Student: What surface does the binder cover? The target is a bacterial HNH domain-containing protein.

Target sequence: MIYFEKSQPAPECLEQQKEKSQGDYKCEGVLEKLKADFKNKCYICEFKEPVTINVEHFRPHRGNKDLMFSWDNLFWSCSHCNNTKRDNFEDMIDCTDINEDIENRIKIIMLPFPKESVRIEALDERLSTNTTVELLNEVFNGTTKLKTIEASNLRNKVLREILEFQKCLLDYYEEGFEEDDKEYFLANIKRHLKKSSNFTSFKRGIIKENEAFKERFEQYFD

Starting minibinder: MDEAEKQRRKAEIERLLRELFEVRRRYGAGSPEVKAVREQLLVALFRSQGFFGDVFEKAYDRARR

Folding the sequences together gives this model.
Amino acid sequence: MIYFEKSQPAPECLEQQKEKSQGDYKCEGVLEKLKADFKNKCYICEFKEPVTINVEHFRPHRGNKDLMFSWDNLFWSCSHCNNTKRDNFEDMIDCTDINEDIENRIKIIMLPFPKESVRIEALDERLSTNTTVELLNEVFNGTTKLKTIEASNLRNKVLREILEFQKCLLDYYEEGFEEDDKEYFLANIKRHLKKSSNFTSFKRGIIKENEAFKERFEQYFD
Amino acid sequence: MDEAEKQRRKAEIERLLRELFEVRRRYGAGSPEVKAVREQLLVALFRSQGFFGDVFEKAYDRARR
Repeated sequence: MIYFEKSQPAPECLEQQKEKSQGDYKCEGVLEKLKADFKNKCYICEFKEPVTINVEHFRPHRGNKDLMFSWDNLFWSCSHCNNTKRDNFEDMIDCTDINEDIENRIKIIMLPFPKESVRIEALDERLSTNTTVELLNEVFNGTTKLKTIEASNLRNKVLREILEFQKCLLDYYEEGFEEDDKEYFLANIKRHLKKSSNFTSFKRGIIKENEAFKERFEQYFD
Repeated sequence: MDEAEKQRRKAEIERLLRELFEVRRRYGAGSPEVKAVREQLLVALFRSQGFFGDVFEKAYDRARR
């Protein structure tokens, strides 16, 4: 998971709809602002441009109108992550709070062999870190019959993204024989490392795990 | 993966990187020889569990000298 900044001010319609007995938190401007703020990526799995999307309550509202219509509690998720989380994961790291330092609290690794899986590691002992790691394990490695299929499809998308990133790294280093193309290949690596990229934390994780890559490329994390 | 397996995969990547630079020098960039070695290297890198950067960077630095 990576940090996303929420734009301000909150859409005015949220207060108007909160006053209604059957108000709708998907009111005017909410979808557009959430899509832009989250770079059209699921905030949990980081899948870019999901076919189906949910406005998700970060803290389960359970009928509480203050939580239901709170702008700070509205997030952008894919259907798989929304259905996996539901109202069961309350004490998660808030990826919209810069002070939570989410990008340095969880390590996420794609393991292609012997069977494709995702390793998620807590980098501290805080409850919110452990809760977030538990959700990520269900999302990527889920054990229920329905979630097994969706988790497998998601892992395959991560595998394809990691393969493309490895090709970009190889192209960059191989380009050292043809200096004219160096800026082009560096630009490709930079795009893969952007917050708006697909599965960004997996690719940033590859960079952070290697001191030589960290020295070259960590400066391009936005 | 155990330490012996990690060292075998590291050695394979280093060997393929040396071969890549040698065939590139000999046959030129874009040659079938370079393409074949590059494909083997991509498979070896894909099989590496979390060692992409360190092994890759060190092998390239050594091979380019």

Tutor: Mainly a helical face running from target L159 to E174, flanked by P112 and F113 on one side and by N210, F213 and R216 on the other. It mixes hydrophobic and charged side chains. The binder has 65 residues, so any residue numbered above 100 is the target's. All structures and outcomes here are computed, and none is measured. Each candidate is compared with the template, the best design so far, which is initially the starting sequence.

Student: Is the replacement F56->L, in binder helix 3, a gain or a loss for binding?

Tutor: Seemingly neither; the prediction is a wash, so the template stays. F56 rests against target L170, Y173 and F213. Leucine keeps Y173 and F213 but lets go of L170, which suggests that a smaller hydrophobic side chain can serve here.

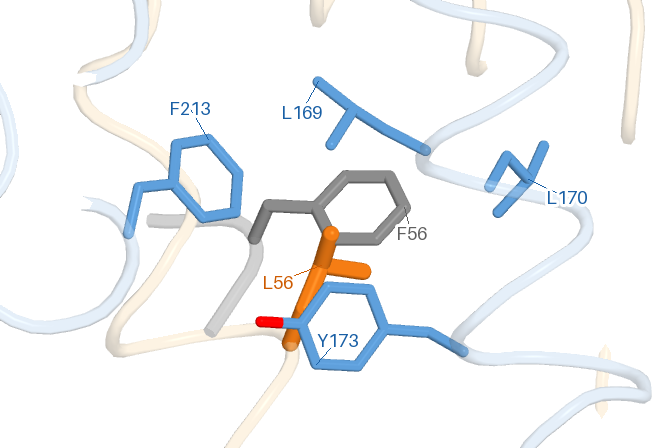
F56->L near target L170, Y173 and F213, with the old side chain gray, the new one orange and target residues blue. Dashes in these pictures mark polar contacts in a single prediction; only those that persist from model to model count as bonds in the text.

Student: With E57->L, in the same helix, does the binder hold on any differently?

Tutor: Yes, it is predicted to lose hold. E57 lies against Y173 and A212, hydrogen-bonds to Y173 and forms a salt bridge with R216. Leucine can make neither polar interaction, a likely reason the candidate has no reliable placement.

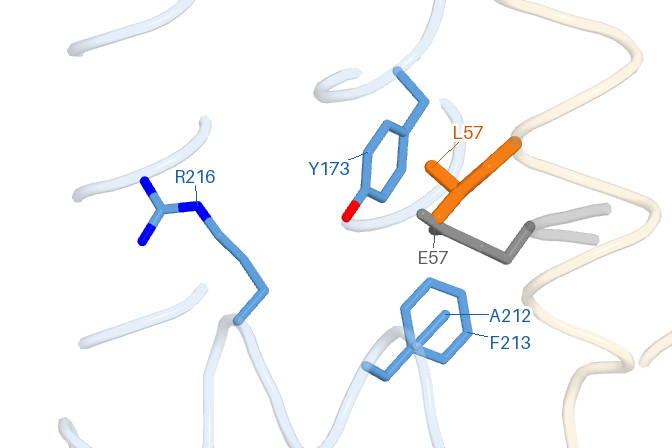
E57->L beside target Y173, A212 and R216.

Student: What do Q7->E, Y27->H, V43->F and Y60->V together do to binding?

Tutor: Nothing, to a first approximation in the model. Positions 7 and 27 in helix 1 have no lasting target contact before or after. F43 in helix 2 reaches F113, V60 in helix 3 still meets Y173 as tyrosine does, and binder F52 picks up F213. Gains and losses could be cancelling, and the template is unchanged.

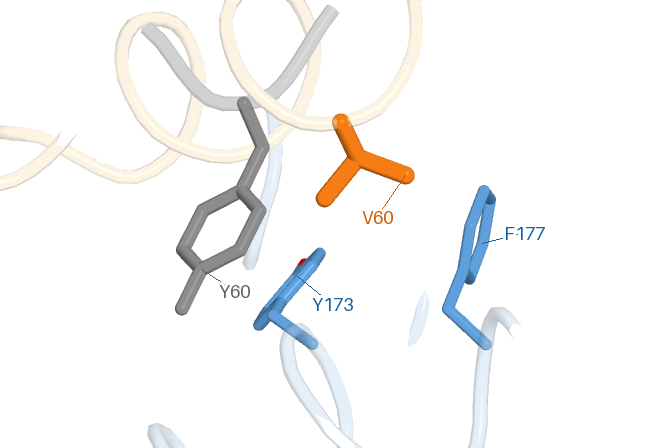
Y60->V near target Y173 and F177, with the old binder overlaid on the new pose.

Student: Do F21->W, R24->M, Q49->Y and D54->Q amount to a gain or a loss?

Tutor: Seemingly a large loss, with no dependable pose predicted. In the template, helix 1 brushes F177 through F21 and forms salt bridges to E174 and E178 through R24. Loop residue Q49 meets L111, while D54 in helix 3 has no steady partner. Methionine cannot keep the salt bridges, but any of these replacements could contribute.

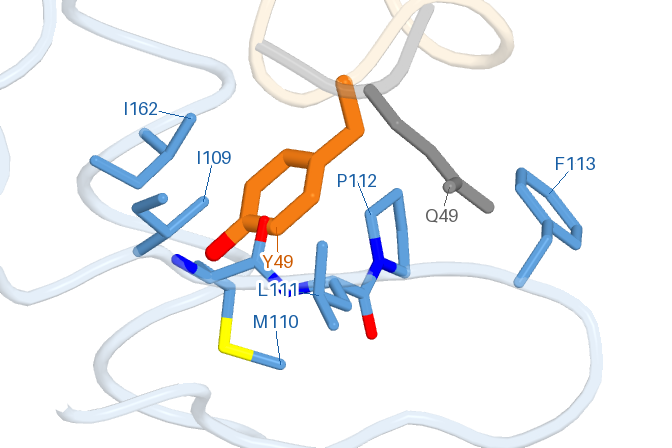
Q49->Y near target M110, L111 and P112, with the candidate overlaid on the template's pose.

Student: If we swap in F46->D, in helix 2, does the hold change?

Tutor: Yes, the predicted hold is far weaker, and the pose becomes uncertain. F46 nestles among P112, F113, L159 and L163, with a backbone hydrogen bond to Q166. Aspartate probably fails because it puts a short, charged group where a ring fills a hydrophobic patch.

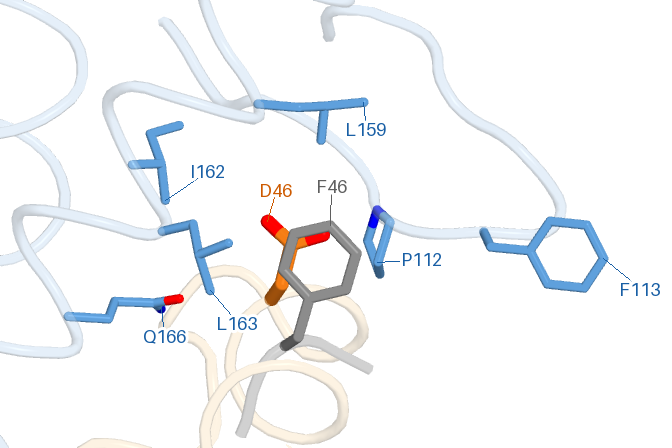
F46->D among target P112, F113, L159 and L163.

Student: How would you sum up D54->H?

Tutor: Decline, as predicted. D54 has no steady target contact, yet the histidine candidate cannot be placed with confidence, so the contacts don't explain it. Aspartate often stabilizes the start of a helix, which might matter here.

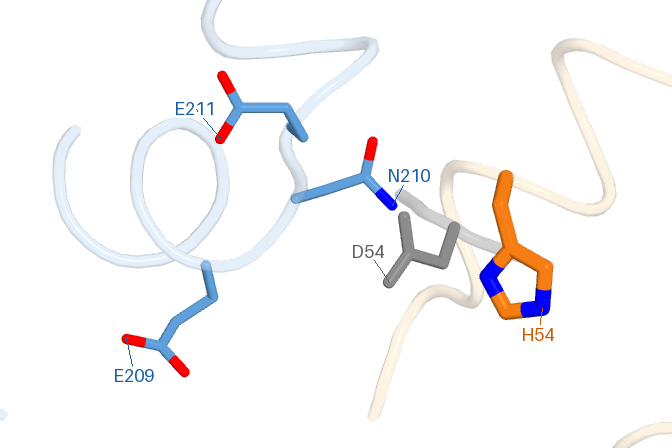
D54->H near target E209, N210 and E211, with the candidate overlaid on the template's pose.

Student: Is the set F21->E, E39->R, Q49->S and D54->E a gain or a loss?

Tutor: Seemingly a heavy loss, again without a trustworthy computed pose. The set alters the residue grazing F177 and shortens the one against L111, while E39 in helix 2 and D54 have no regular partners to lose. The blame cannot be assigned to any one replacement.

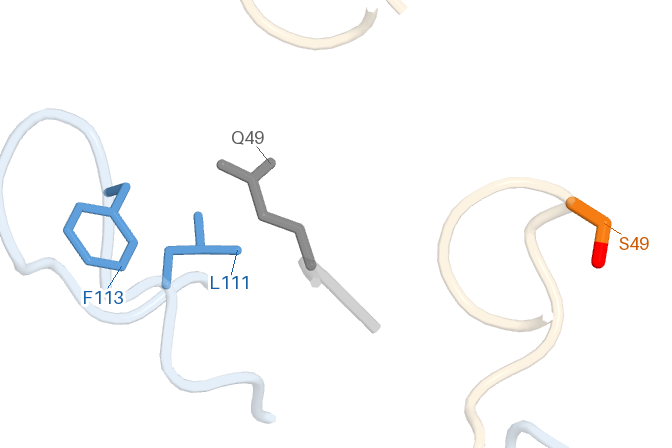
Q49->S near target L111 and F113, with the candidate overlaid on the template's pose.

Student: Does the binder hold on differently with E57->P?

Tutor: Yes, it is expected to loosen, and no clear pose emerges. Like leucine, proline removes the carboxylate that engages Y173 and R216, which could account for both results. It may also distort helix 3.

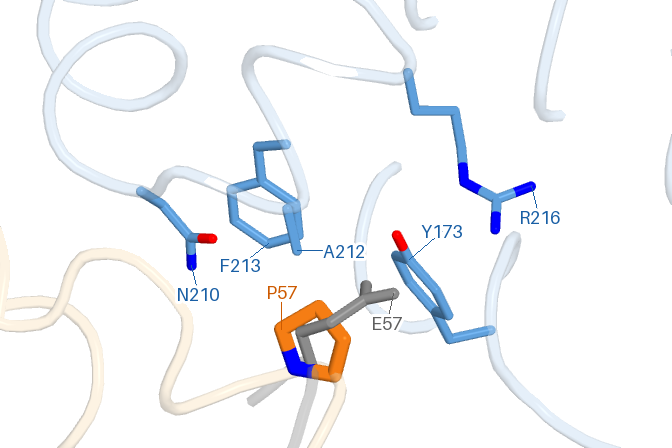
E57->P beside target Y173, A212 and R216.

Student: What is your verdict on G50->S, in the loop before helix 3?

Tutor: Improvement, by prediction, and this candidate becomes the template. Glycine has no steady contact, whereas serine just grazes N210; binder F46 also slips off F113. So light a touch hardly explains the gain, though serine may make the loop less flexible.

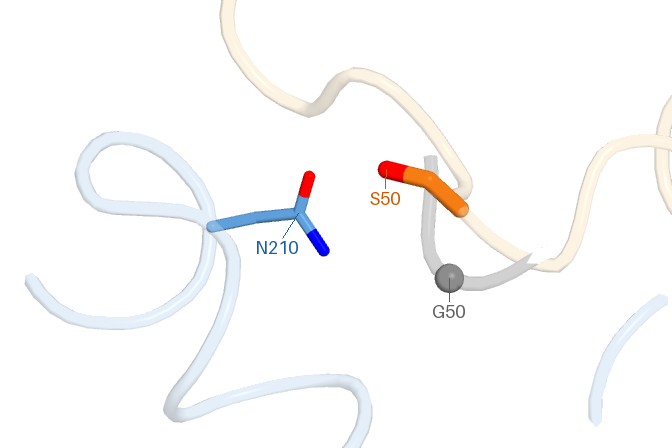
G50->S beside target N210.

Student: On that template, are L20->A, A29->K, L45->I and Q49->I a gain or a loss?

Tutor: Seemingly a large loss in predicted binding, despite new contacts. Loop residue K29 forms a salt bridge with E175, which alanine only brushes. I45 in helix 2 sits more firmly on Q166, and I49 trades L111 for I162, Q166 and I206. However, A20 scarcely reaches E174, where leucine rests, and binder F21 and R24 also stop packing there. A looser helix 1 is one possible cause, though nothing isolates it.

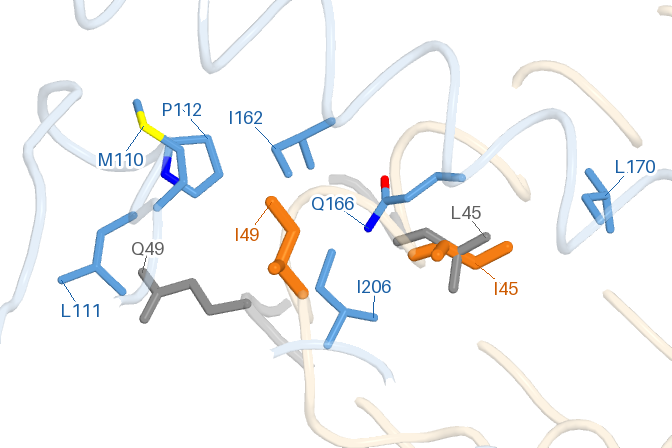
Q49->I and L45->I near target L111, I162, Q166 and I206.

Student: If we swap in Y60->F, is the hold any different?

Tutor: Yes, it weakens in the model. In this template Y60 lies against Y173 and F177 and hydrogen-bonds to K182 and the G176 backbone. Phenylalanine, lacking the hydroxyl, loses those bonds and settles on Y173 and E174. That may be the cost here, although the earlier candidate carrying V60 holds level without a hydroxyl.

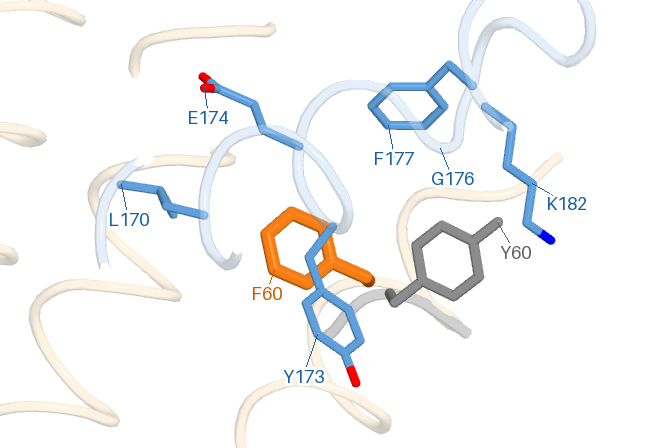
Y60->F near target Y173, E174, G176, F177 and K182.

Student: Give me a verdict on R24->Y.

Tutor: Decline, and a steep one is predicted, with no settled pose. R24 now lies along E174 and F177 and forms salt bridges with E174 and E175. Tyrosine offers bulk without charge, so this acidic patch probably favors a positive partner.

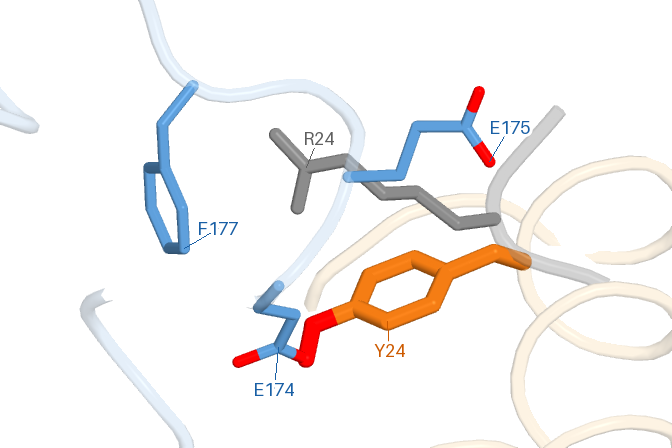
R24->Y facing target E174, E175 and F177.

Student: Would you call Q49->R, F51->T, F56->G and Y60->E a gain or a loss?

Tutor: Seemingly a severe loss, and the model finds no convincing pose. Besides changing the residue on L111, the set strips away the rings of loop residue F51, against Q166, I206 and F213; of F56, against L170, Y173 and F213; and of Y60, against Y173 and F177. Losing so much hydrophobic surface is a plausible cause, though the individual shares are unknown.

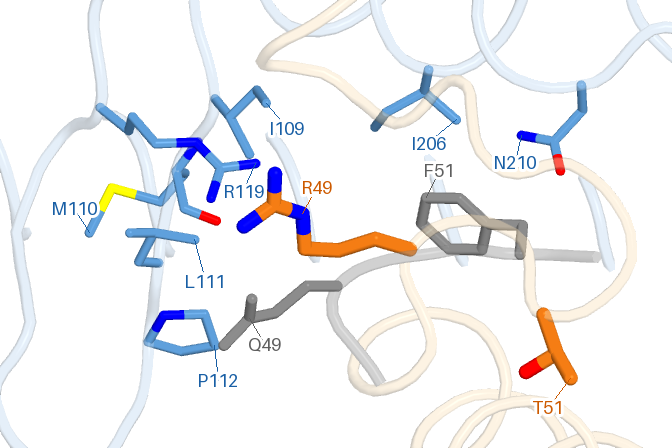
Q49->R and F51->T near target L111, I206 and N210, with the candidate overlaid on the template's pose.

Student: With E22->D, F52->Y, F56->L and Y60->F, does the binder hold on any differently?

Tutor: Yes, it is predicted to hold on far better, making this the new template. Position 22 in helix 1 stays free of steady contacts. Y52, in helix 3, keeps the backbone hydrogen bond to N210 and adds packing on Q166 and F213. L56 gives up L170, while F60 loses the tyrosine's hydrogen bonds and F177 but covers L170, Y173 and E174. Binder Q49 gains a backbone bond to N210.

Alone, F56->L is neutral and Y60->F unfavorable, so context seems to matter. Perhaps F60 fills space that L56 vacates, but the credit belongs to the whole set.

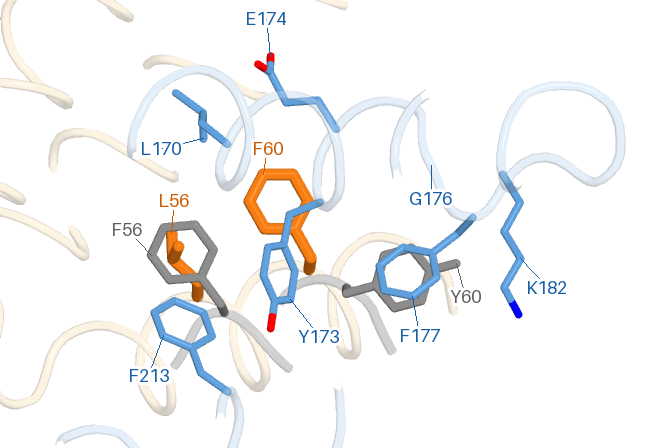
Y60->F and F56->L near target L170, Y173, E174 and F213.

Student: And L45->A?

Tutor: Improvement, according to the prediction, so it is carried forward. Leucine only skims Q166, whereas alanine sits against it. Binder D54 now meets N210 and hydrogen-bonds to the E211 backbone, though L42 loses L170 and F46 loses packing on M110 and Q166. The smaller side chain may let the binder settle differently.

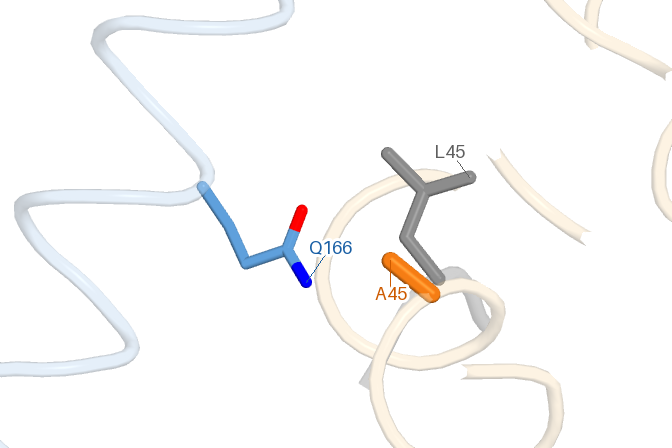
L45->A beside target Q166.

Student: Which design comes out best overall?

Tutor: That candidate, which combines E22->D, L45->A, G50->S, F52->Y, F56->L and Y60->F. It is predicted to bind far better than the starting design, with a confidently modelled interface.

Final sequence: MDEAEKQRRKAEIERLLRELFDVRRRYGAGSPEVKAVREQLLVAAFRSQSFYGDVLEKAFDRARR

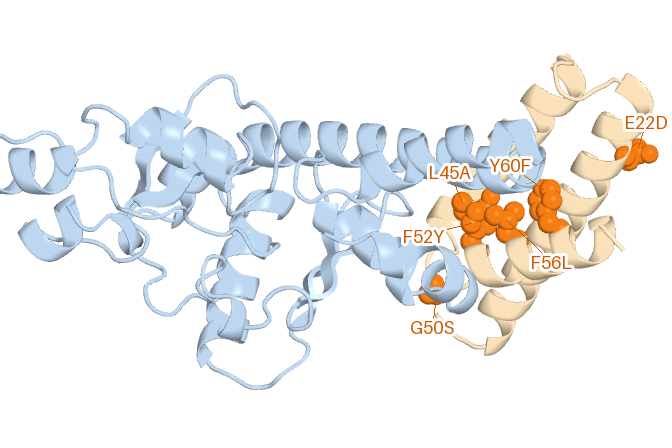
The whole final complex, with the target pale blue, the binder pale orange and side chains that differ from the start as orange spheres.

Student: So what does this target want from a binder?

Tutor: The predictions favor hydrophobic packing bordered by matched charges. They point to a large nonpolar side chain at binder 46, against P112, L159, I162 and L163; arginine at 24, facing E174 and E175; and glutamate at 57, for Y173 and R216. R38 also pairs with D171 and E174, though it is never varied.

Around Y173 and F213, the favored arrangement is L56 and F60 in the company of Y52. Alanine suits position 45 beside Q166, and serine suits 50, within a stretch whose backbone hydrogen-bonds to N210. Q49 and D54 seem worth keeping, since every candidate that changes either fares worse, although mostly alongside other replacements.

The predictions argue against putting aspartate at 46, removing the charge at 24 or 57, stripping several rings at once, and assuming that added contacts mean a better binder.